# Editing a nanobody against an MHC class I antigen

Our target is an MHC class I antigen from Dolichocephalovirinae, possibly a single domain of it: MYSGPLRISEGERFALDSYGNGAAYTFRDKTGKESVWMQDDDASAFRETYDALQTLLPSFGPDEILGILWNDHDYGAAASPDADA

Our starting binder is this 125-residue nanobody: DVQLVESGGGLVQPGGSLRLSCAASGFTFRTVGMGWFRQAPGKEREFIGAIIFDEDKTYYADSEQGRFTISRDNSKNTLYLQMNSLRPEDTAVYYCAKLSRSNGRVSDEGNYSYWGQGTLVTVSS

A model of the two together, with the target as the first chain:
């Protein structure tokens, strides 16, 4: 169903892949070997917050922005272990 | 290490005003939404209002518009609730809370991941 993935953000710790032109995302903690899948309304809300943080924090790098989402917005609380872990 | 500590509660006469504070730590305050709730004795906890990080947009419960104002000072990591024209019905424990994900309804307490201990406001006739 979804096209992709397209890696749209990546740092040393975190990575973000887009599917279906933003219909879904995989948000990954590469160090912790876990990720969260978001689709439909969850994907849209996630992307709005991601874009707003980049606007608010234009000098922050990928790990800083994605870290705020993972830790402060609690996206990491819903993560599942990666299959290869 | 998220901590939220409310203060400013106390006894106030009907018609009076009170400002509550919520000192926050353990997260990047300016990038997170925050809310105020209250719980009167024998009642369910109810939503008062929220402020989201983007443009400091505020949302209020329909019943509370006009009397209560939410604000924050990002330099002090502090959330405020200004309450005016207080009535005995406003007697409750007031809680601040940290919004989990910004994609849920801000009035749904299930979307808040951390809560303060509460501060008691008593409005006596």
């Amino acid at each position: 169903m979804y096209s992709g993935p397209l890696r749209i953000s990546e740092g040393e710790r975190f990575a973000l892949d887009s599917y279906g032109n933003g219909a879904a995302y995989t948000f990954r903690d590469k160090t912790g070997k876990e990720s969260v899948w978001m689709q439909d309304d969850d994907a849209s809300a996630f992307r709005e917050t991601y874009d707003a943080l980049q606007t608010l924090l234009p000098s922050f790098g990928p790990d800083e922005i994605l870290g705020i989402l993972w830790n402060d917005h609690d996206y990491g609380a819903a993560a599942s272990p990666d299959a290869d872990a | 290490d998220v901590q939220l500590v409310e203060s400013g509660g106390g006894l106030v006469q009907p018609g009076g005003s009170l400002r509550l504070s919520c000192a926050a730590s353990g997260f990047t305050f300016r990038t997170v939404g925050m809310g105020w709730f209250r719980q009167a004795p024998g009642k369910e906890r109810e939503f008062i209002g929220a402020i989201i990080f983007d443009e400091d947009k505020t949302y209020y419960a329909d019943s509370e518009q006009g009397r209560f104002t939410i604000s924050r000072d990002n330099s002090k990591n502090t959330l405020y609730l200004q309450m005016n024209s207080l009535r005995p019905e406003d007697t409750a424990v007031y809680y601040c809370a940290k919004l989990s994900r910004s994609n849920g309804r801000v009035s749904d307490e299930g979307n808040y991941s951390y809560w303060g201990q509460g501060t008691l406001v008593t409005v006596s006739s």

The site is mostly helical. The binder's CDR1 and CDR2 loops cover a hydrophobic patch around target L53, L56 and I68, while CDR1 and CDR3 meet a more polar stretch, target D72 through Y75. Numbering runs sequentially along each chain, without an antibody scheme.

All structures and binding changes here are computed predictions, not experimental observations. Each step edits the best binder so far, which we call the template.

## 1. R to Y at position 30

We begin in CDR1, where R30 grazes target L56, L57 and F60. Tyrosine is predicted to be tolerated, without a gain, so the template stands. The ring settles against target L56 and L57, a reasonable hydrophobic match that apparently adds little.

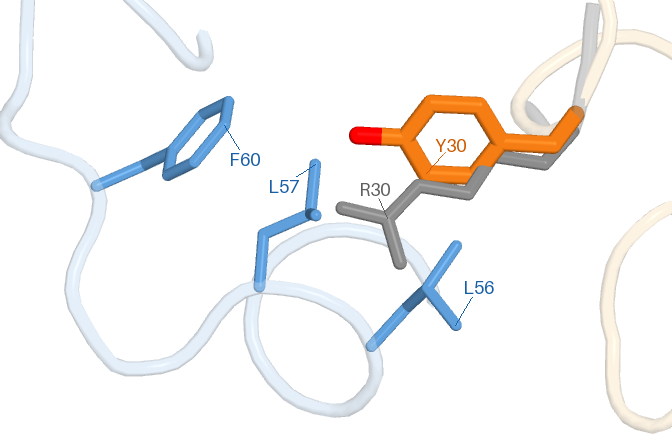
R to Y at position 30, with the old side chain gray, the new one orange, and target L56, L57 and F60 blue. Throughout, dashed lines are the polar contacts of just the one model drawn; the text counts only contacts that most of the models share.

## 2. N to V at position 103

Over in CDR3, N103 rests against target A45. The valine variant ranks about level and is set aside. Valine only brushes target D42 and A45, while binder R101 gains a backbone hydrogen bond with target H73, perhaps offsetting the looser packing.

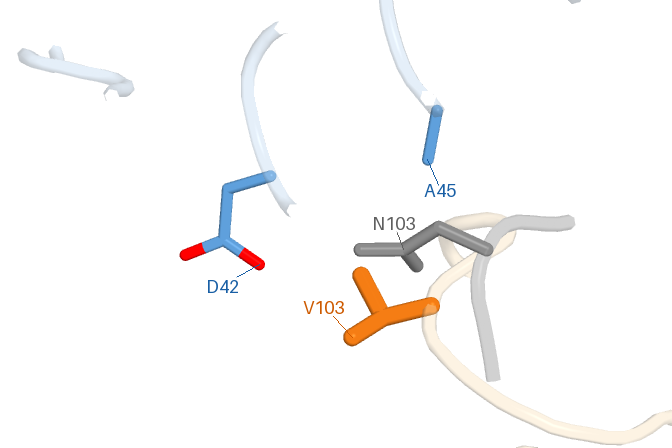
N to V at position 103, beside target D42 and A45.

## 3. N to K at position 103

The same asparagine, lying on target A45, now gives way to a positive charge. Predicted binding is essentially unchanged, and we keep asparagine. Lysine forms a salt bridge with target D42, but exposed charge pairs often barely repay the cost of shedding water.

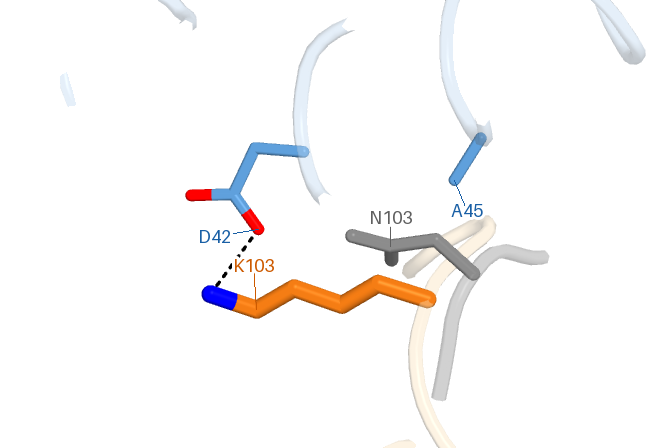
N to K at position 103, with target D42 and A45.

## 4. I to E at position 52

In CDR2, I52 makes no lasting contact with the target. Glutamate is computed to be favorable, and this design becomes the template. E52 has no lasting contact either, and binder F27 loses its packing against target D72. The contacts do not explain this gain.

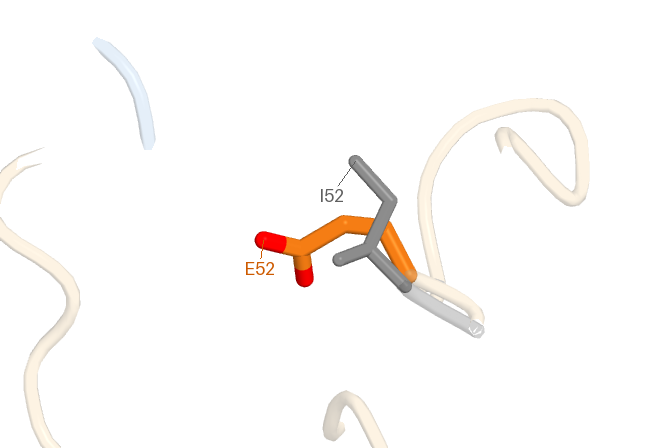
I to E at position 52, with no target residue near enough to draw.

## 5. T to I at position 28, S to A at position 102

T28 in CDR1 hydrogen-bonds to target D72 through both backbone and side chain, and S102 in CDR3 skims target A45. The pair is predicted to strengthen binding, so both edits enter the template.

I28 keeps the backbone bond and trades the side-chain bond for packing against target I68. A102 lightly meets target A45, T49 and Y75. Pairing the isoleucines plausibly buries more nonpolar surface, though we cannot credit either edit alone.

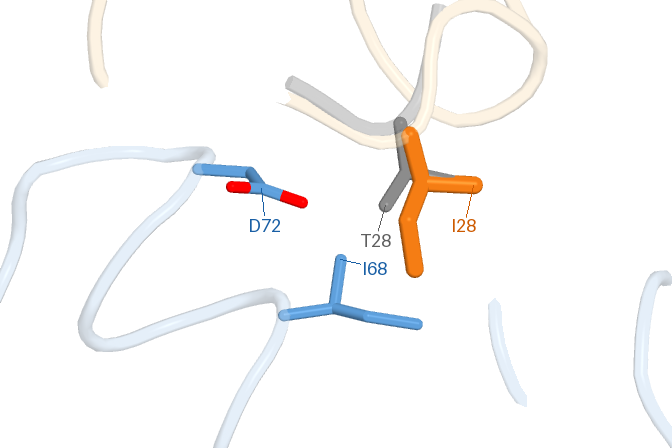
T to I at position 28, near target I68 and D72.

## 6. K to Y at position 98, R to I at position 101

Both positions belong to CDR3. K98 forms a salt bridge with target D74 and a hydrogen bond to the backbone of target D72. R101 lies against target Y75 and bonds backbone to backbone with target H73.

The variant ranks far lower and is dropped. It has no reliable modelled placement, so we cannot read its contacts. Removing positive charges beside an acidic stretch is a likely cause.

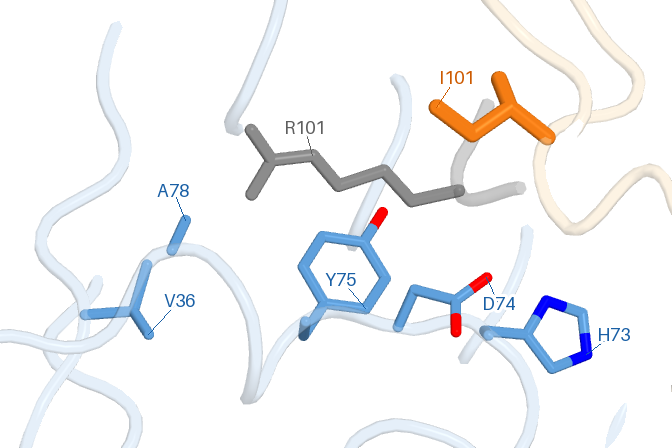
R to I at position 101, overlaid on the earlier design's pose, with target V36, H73, D74, Y75 and A78.

## 7. V to N at position 32, L to R at position 99

V32 in CDR1 sits against target D72, while L99 in CDR3 just reaches target D72 and D74. Together the edits are predicted to be damaging, and neither is kept.

N32 only grazes target D72 and H73, and R99 brushes D72 without forming a salt bridge. Binder T31 and N103 gain contacts with target L57 and D42 respectively, but binder S100 loses its hydrogen bond to target D74. The original nonpolar side chains may help support the loops.

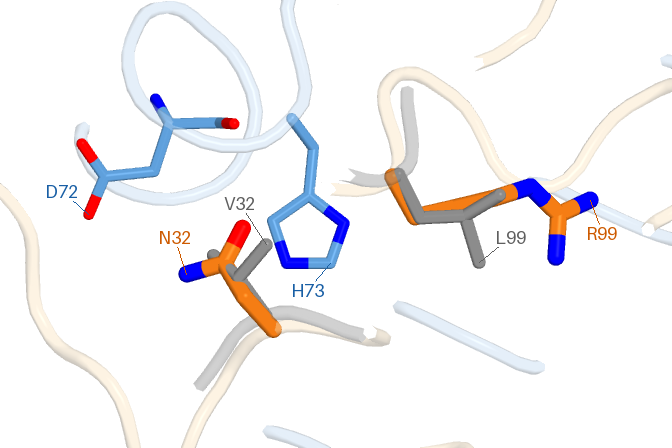
V to N at position 32 and L to R at position 99, with target D72 and H73.

## 8. R to Q at position 101

Here R101 changes alone, starting from its contact with target Y75 and its backbone bond with target H73. Glutamine is inferior by the score, so arginine stays. The Y75 contact survives, but the backbone bond goes. Arginine's length and charge probably suit this acidic neighborhood better.

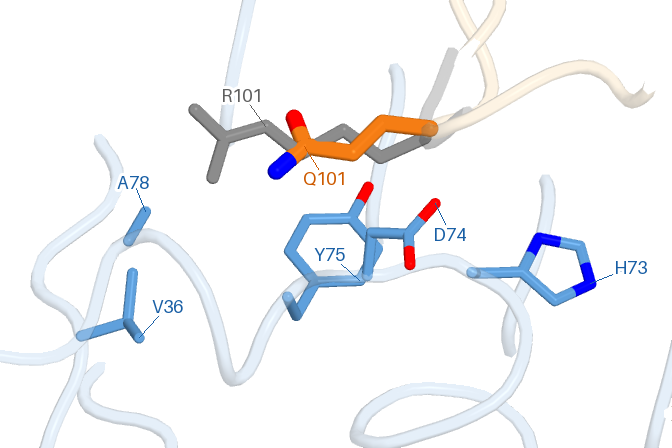
R to Q at position 101, among target V36, H73, D74, Y75 and A78.

## 9. G to Y at position 104

G104 in CDR3 has no side chain and no persistent target contact. Tyrosine is predicted to be advantageous and joins the template.

Y104 hydrogen-bonds to target D42 and lies against target A45. Its neighbors engage too: A102 presses on target T49, and N103 packs against target A45 and bonds to its backbone. Although binder R101 loses its backbone bond with target H73, the tyrosine seems to seat this part of CDR3 more closely on the helical surface.

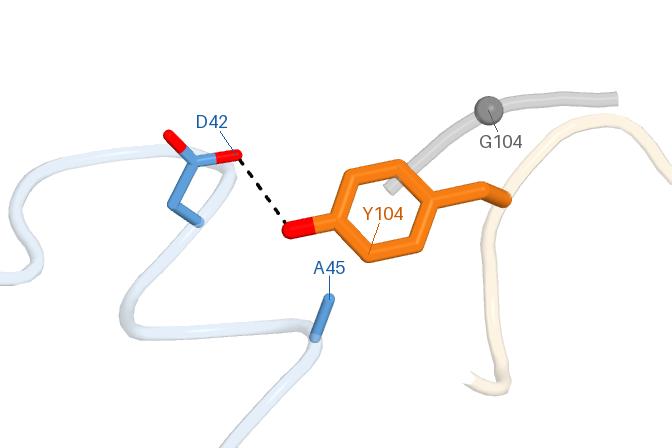
G to Y at position 104, beside target D42 and A45.

## 10. V to A at position 32, N to S at position 103

V32 now only skims target D72 and H73. N103 rests on target A45 and hydrogen-bonds to its backbone and to target T49. Shortening both is computed to be unfavorable, and the template holds.

A32 has no stable contact, and S103 scarcely reaches target A45. Further away, binder F27 leaves target D72, and target D74 loses its salt bridge to binder K98 and its backbone bond to binder R101. The smaller residues may let the loops shift.

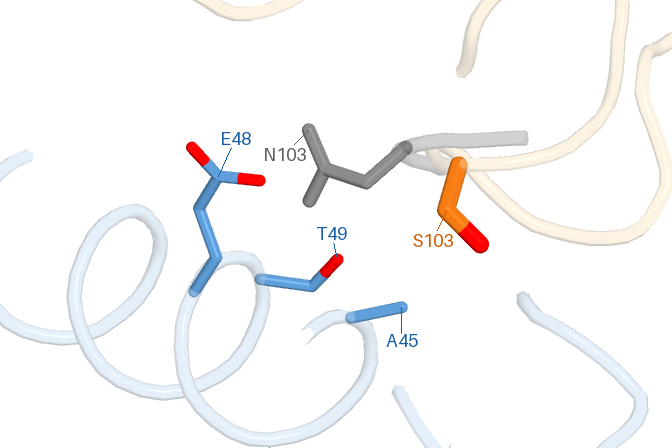
N to S at position 103, with target A45, E48 and T49.

## 11. S to H at position 100, N to L at position 103

S100 in CDR3 nestles against target D74 and hydrogen-bonds to it, while N103 bonds to target A45 and T49. This pair is predicted to weaken binding greatly, and we discard it.

H100 preserves serine's contacts, but L103 disengages. Binder Y104 loses target D42 and A45, and binder R101 loses its bond to the backbone of target D74. That suggests a lost polar anchor at 103, although histidine's bulk could also displace the loop.

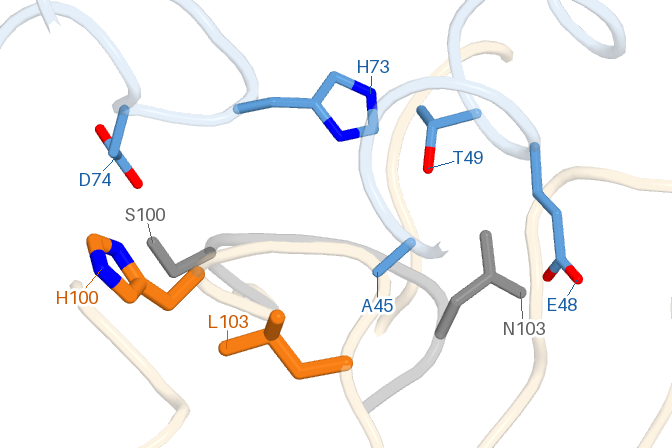
S to H at position 100 and N to L at position 103, with target A45, E48, T49, H73 and D74.

## 12. L to A at position 99, Y to F at position 104

L99 makes glancing contact with target D72, and Y104 bonds to target D42 while resting on A45. The result is far inferior by the score, leaving the template unchanged.

A99 grazes target D72 and D74. F104, lacking the hydroxyl, lies against target D41 instead. Nearby contacts rearrange, with binder A102 moving from target T49 to A45 and binder N103 losing its bond to the A45 backbone. The hydroxyl may hold the loop in register, but trimming L99 could matter too.

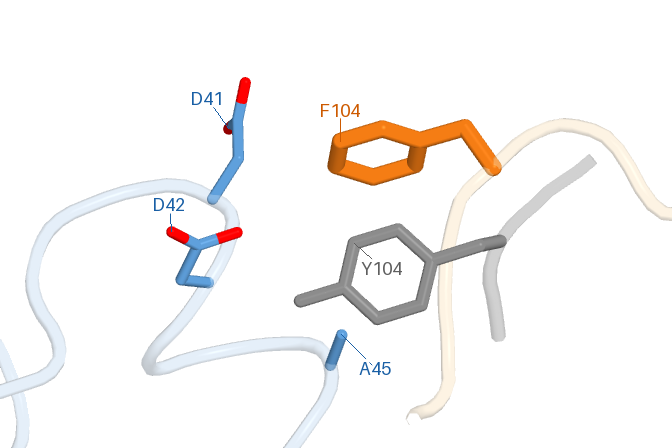
Y to F at position 104, near target D41, D42 and A45.

## 13. R to K at position 30

We return to R30, at the fringe of target L56, L57 and F60. Lysine is computed to be neutral and is not adopted. It keeps the charge and brushes both leucines, consistent with a loosely engaged position.

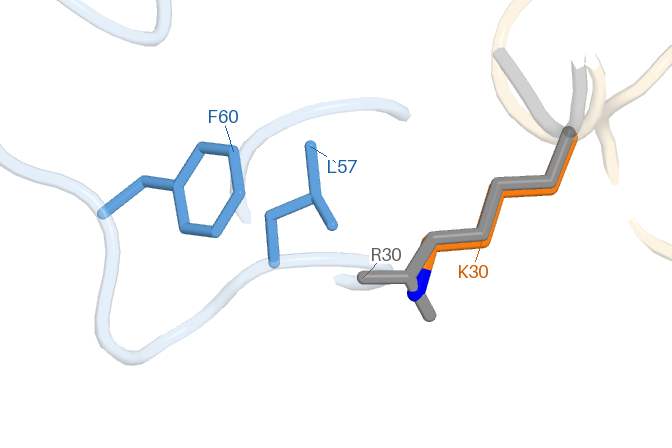
R to K at position 30, with target L57 and F60.

## 14. R to M at position 30, R to Q at position 101

R30 skims that same patch, while R101 lies on target Y75 and bonds to the backbone of target D74. The variant ranks lower, so both arginines remain. M30 packs against target L56, and Q101 keeps target Y75 but loses the hydrogen bond. Glutamine is the likelier cause, since it was also unfavorable alone in step 8.

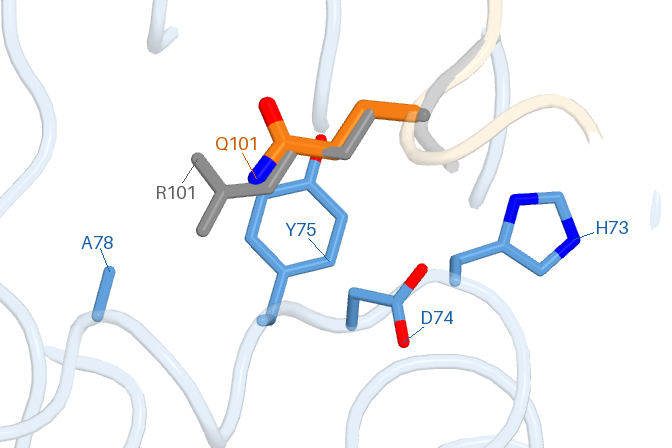
R to Q at position 101, beside target H73, D74, Y75 and A78.

## 15. S to M at position 100, S to R at position 113

Both of these CDR3 serines hydrogen-bond to target D74. Replacing them is predicted to be severely damaging, and neither edit carries forward.

M100 touches target D74 without bonding, and R113 only grazes target D74 and A77. Binder F27, R101 and A102 lose contacts as well. Long side chains probably fit poorly around this aspartate, even when one brings a complementary charge.

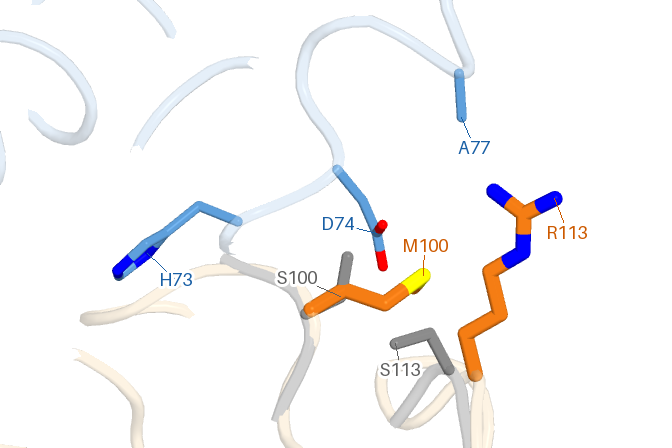
S to M at position 100 and S to R at position 113, with target H73, D74 and A77.

## 16. I to V at position 28, S to L at position 113

I28 leans on target I68 and bonds through its backbone to target D72, while S113 bonds to target D74. The pair ranks about even with the template, which we retain.

V28 keeps only the backbone bond, and L113 packs against target D74. Binder R101 and N103 lose bonds to the target's backbone, but salt bridges appear from binder K57 to target E48 and from binder R101 to target D42. Gains and losses may cancel.

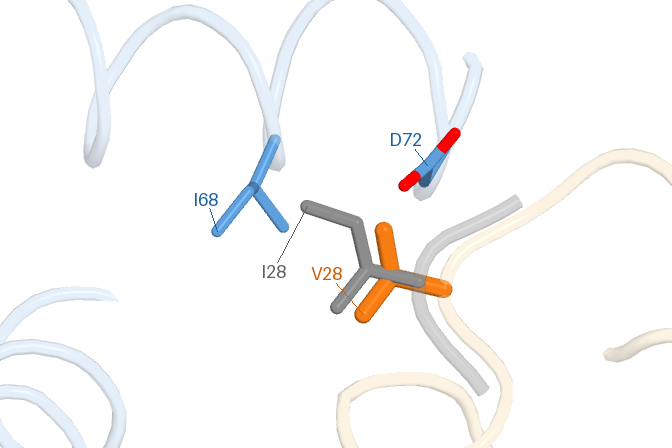
I to V at position 28, near target I68 and D72.

## 17. R to L at position 30

Leucine now replaces R30, with its faint contacts to target L56, L57 and F60. The edit is predicted to be tolerated but brings no advantage, so arginine stays. L30 rests on target L56, and as with tyrosine, closer packing here seems to matter little.

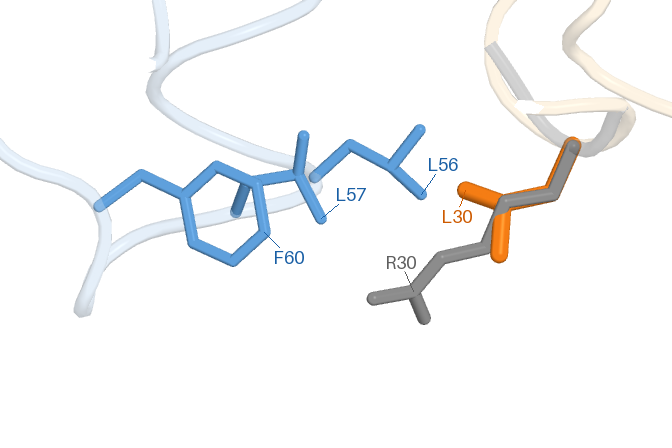
R to L at position 30, with target L56, L57 and F60.

## What this target wants from a binder

The best design overall is the template from step 9: DVQLVESGGGLVQPGGSLRLSCAASGFIFRTVGMGWFRQAPGKEREFIGAIEFDEDKTYYADSEQGRFTISRDNSKNTLYLQMNSLRPEDTAVYYCAKLSRANYRVSDEGNYSYWGQGTLVTVSS

It carries T to I at position 28, I to E at position 52, S to A at position 102 and G to Y at position 104. It ranks far higher than the start, and its interface is predicted with confidence.

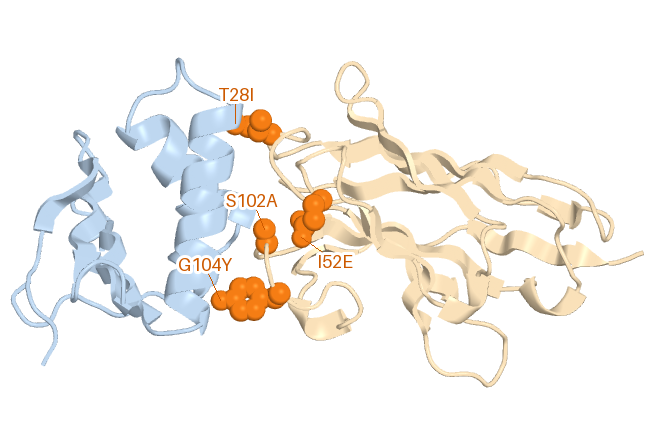
The final complex, with the target pale blue, the binder pale orange, and side chains that differ from the start as orange spheres.

The predictions favor a polar grip on target D72 through Y75, with positive charges at binder positions 98 and 101 and a small hydrogen-bond donor at 100. Binder S113 joins in, though leucine is tolerated there in one pairing. Alongside, binder F27 rests on target D72, and binder I28, T31 and F53 supply packing surface for target L53 and I68.

Toward target D42, A45 and T49, they favor binder Y104, whose ring packs while its hydroxyl bonds, next to a compact A102 and a polar N103. Position 103 accepts valine or lysine before Y104 arrives, but both later paired edits there rank lower. E52 is favored for reasons the contacts leave open, and position 30 accepts varied side chains.

The predictions argue against neutralizing binder R101 and, on the evidence of paired edits, against crowding target D74, removing the hydroxyl of binder Y104, or making binder V32 and L99 smaller or polar.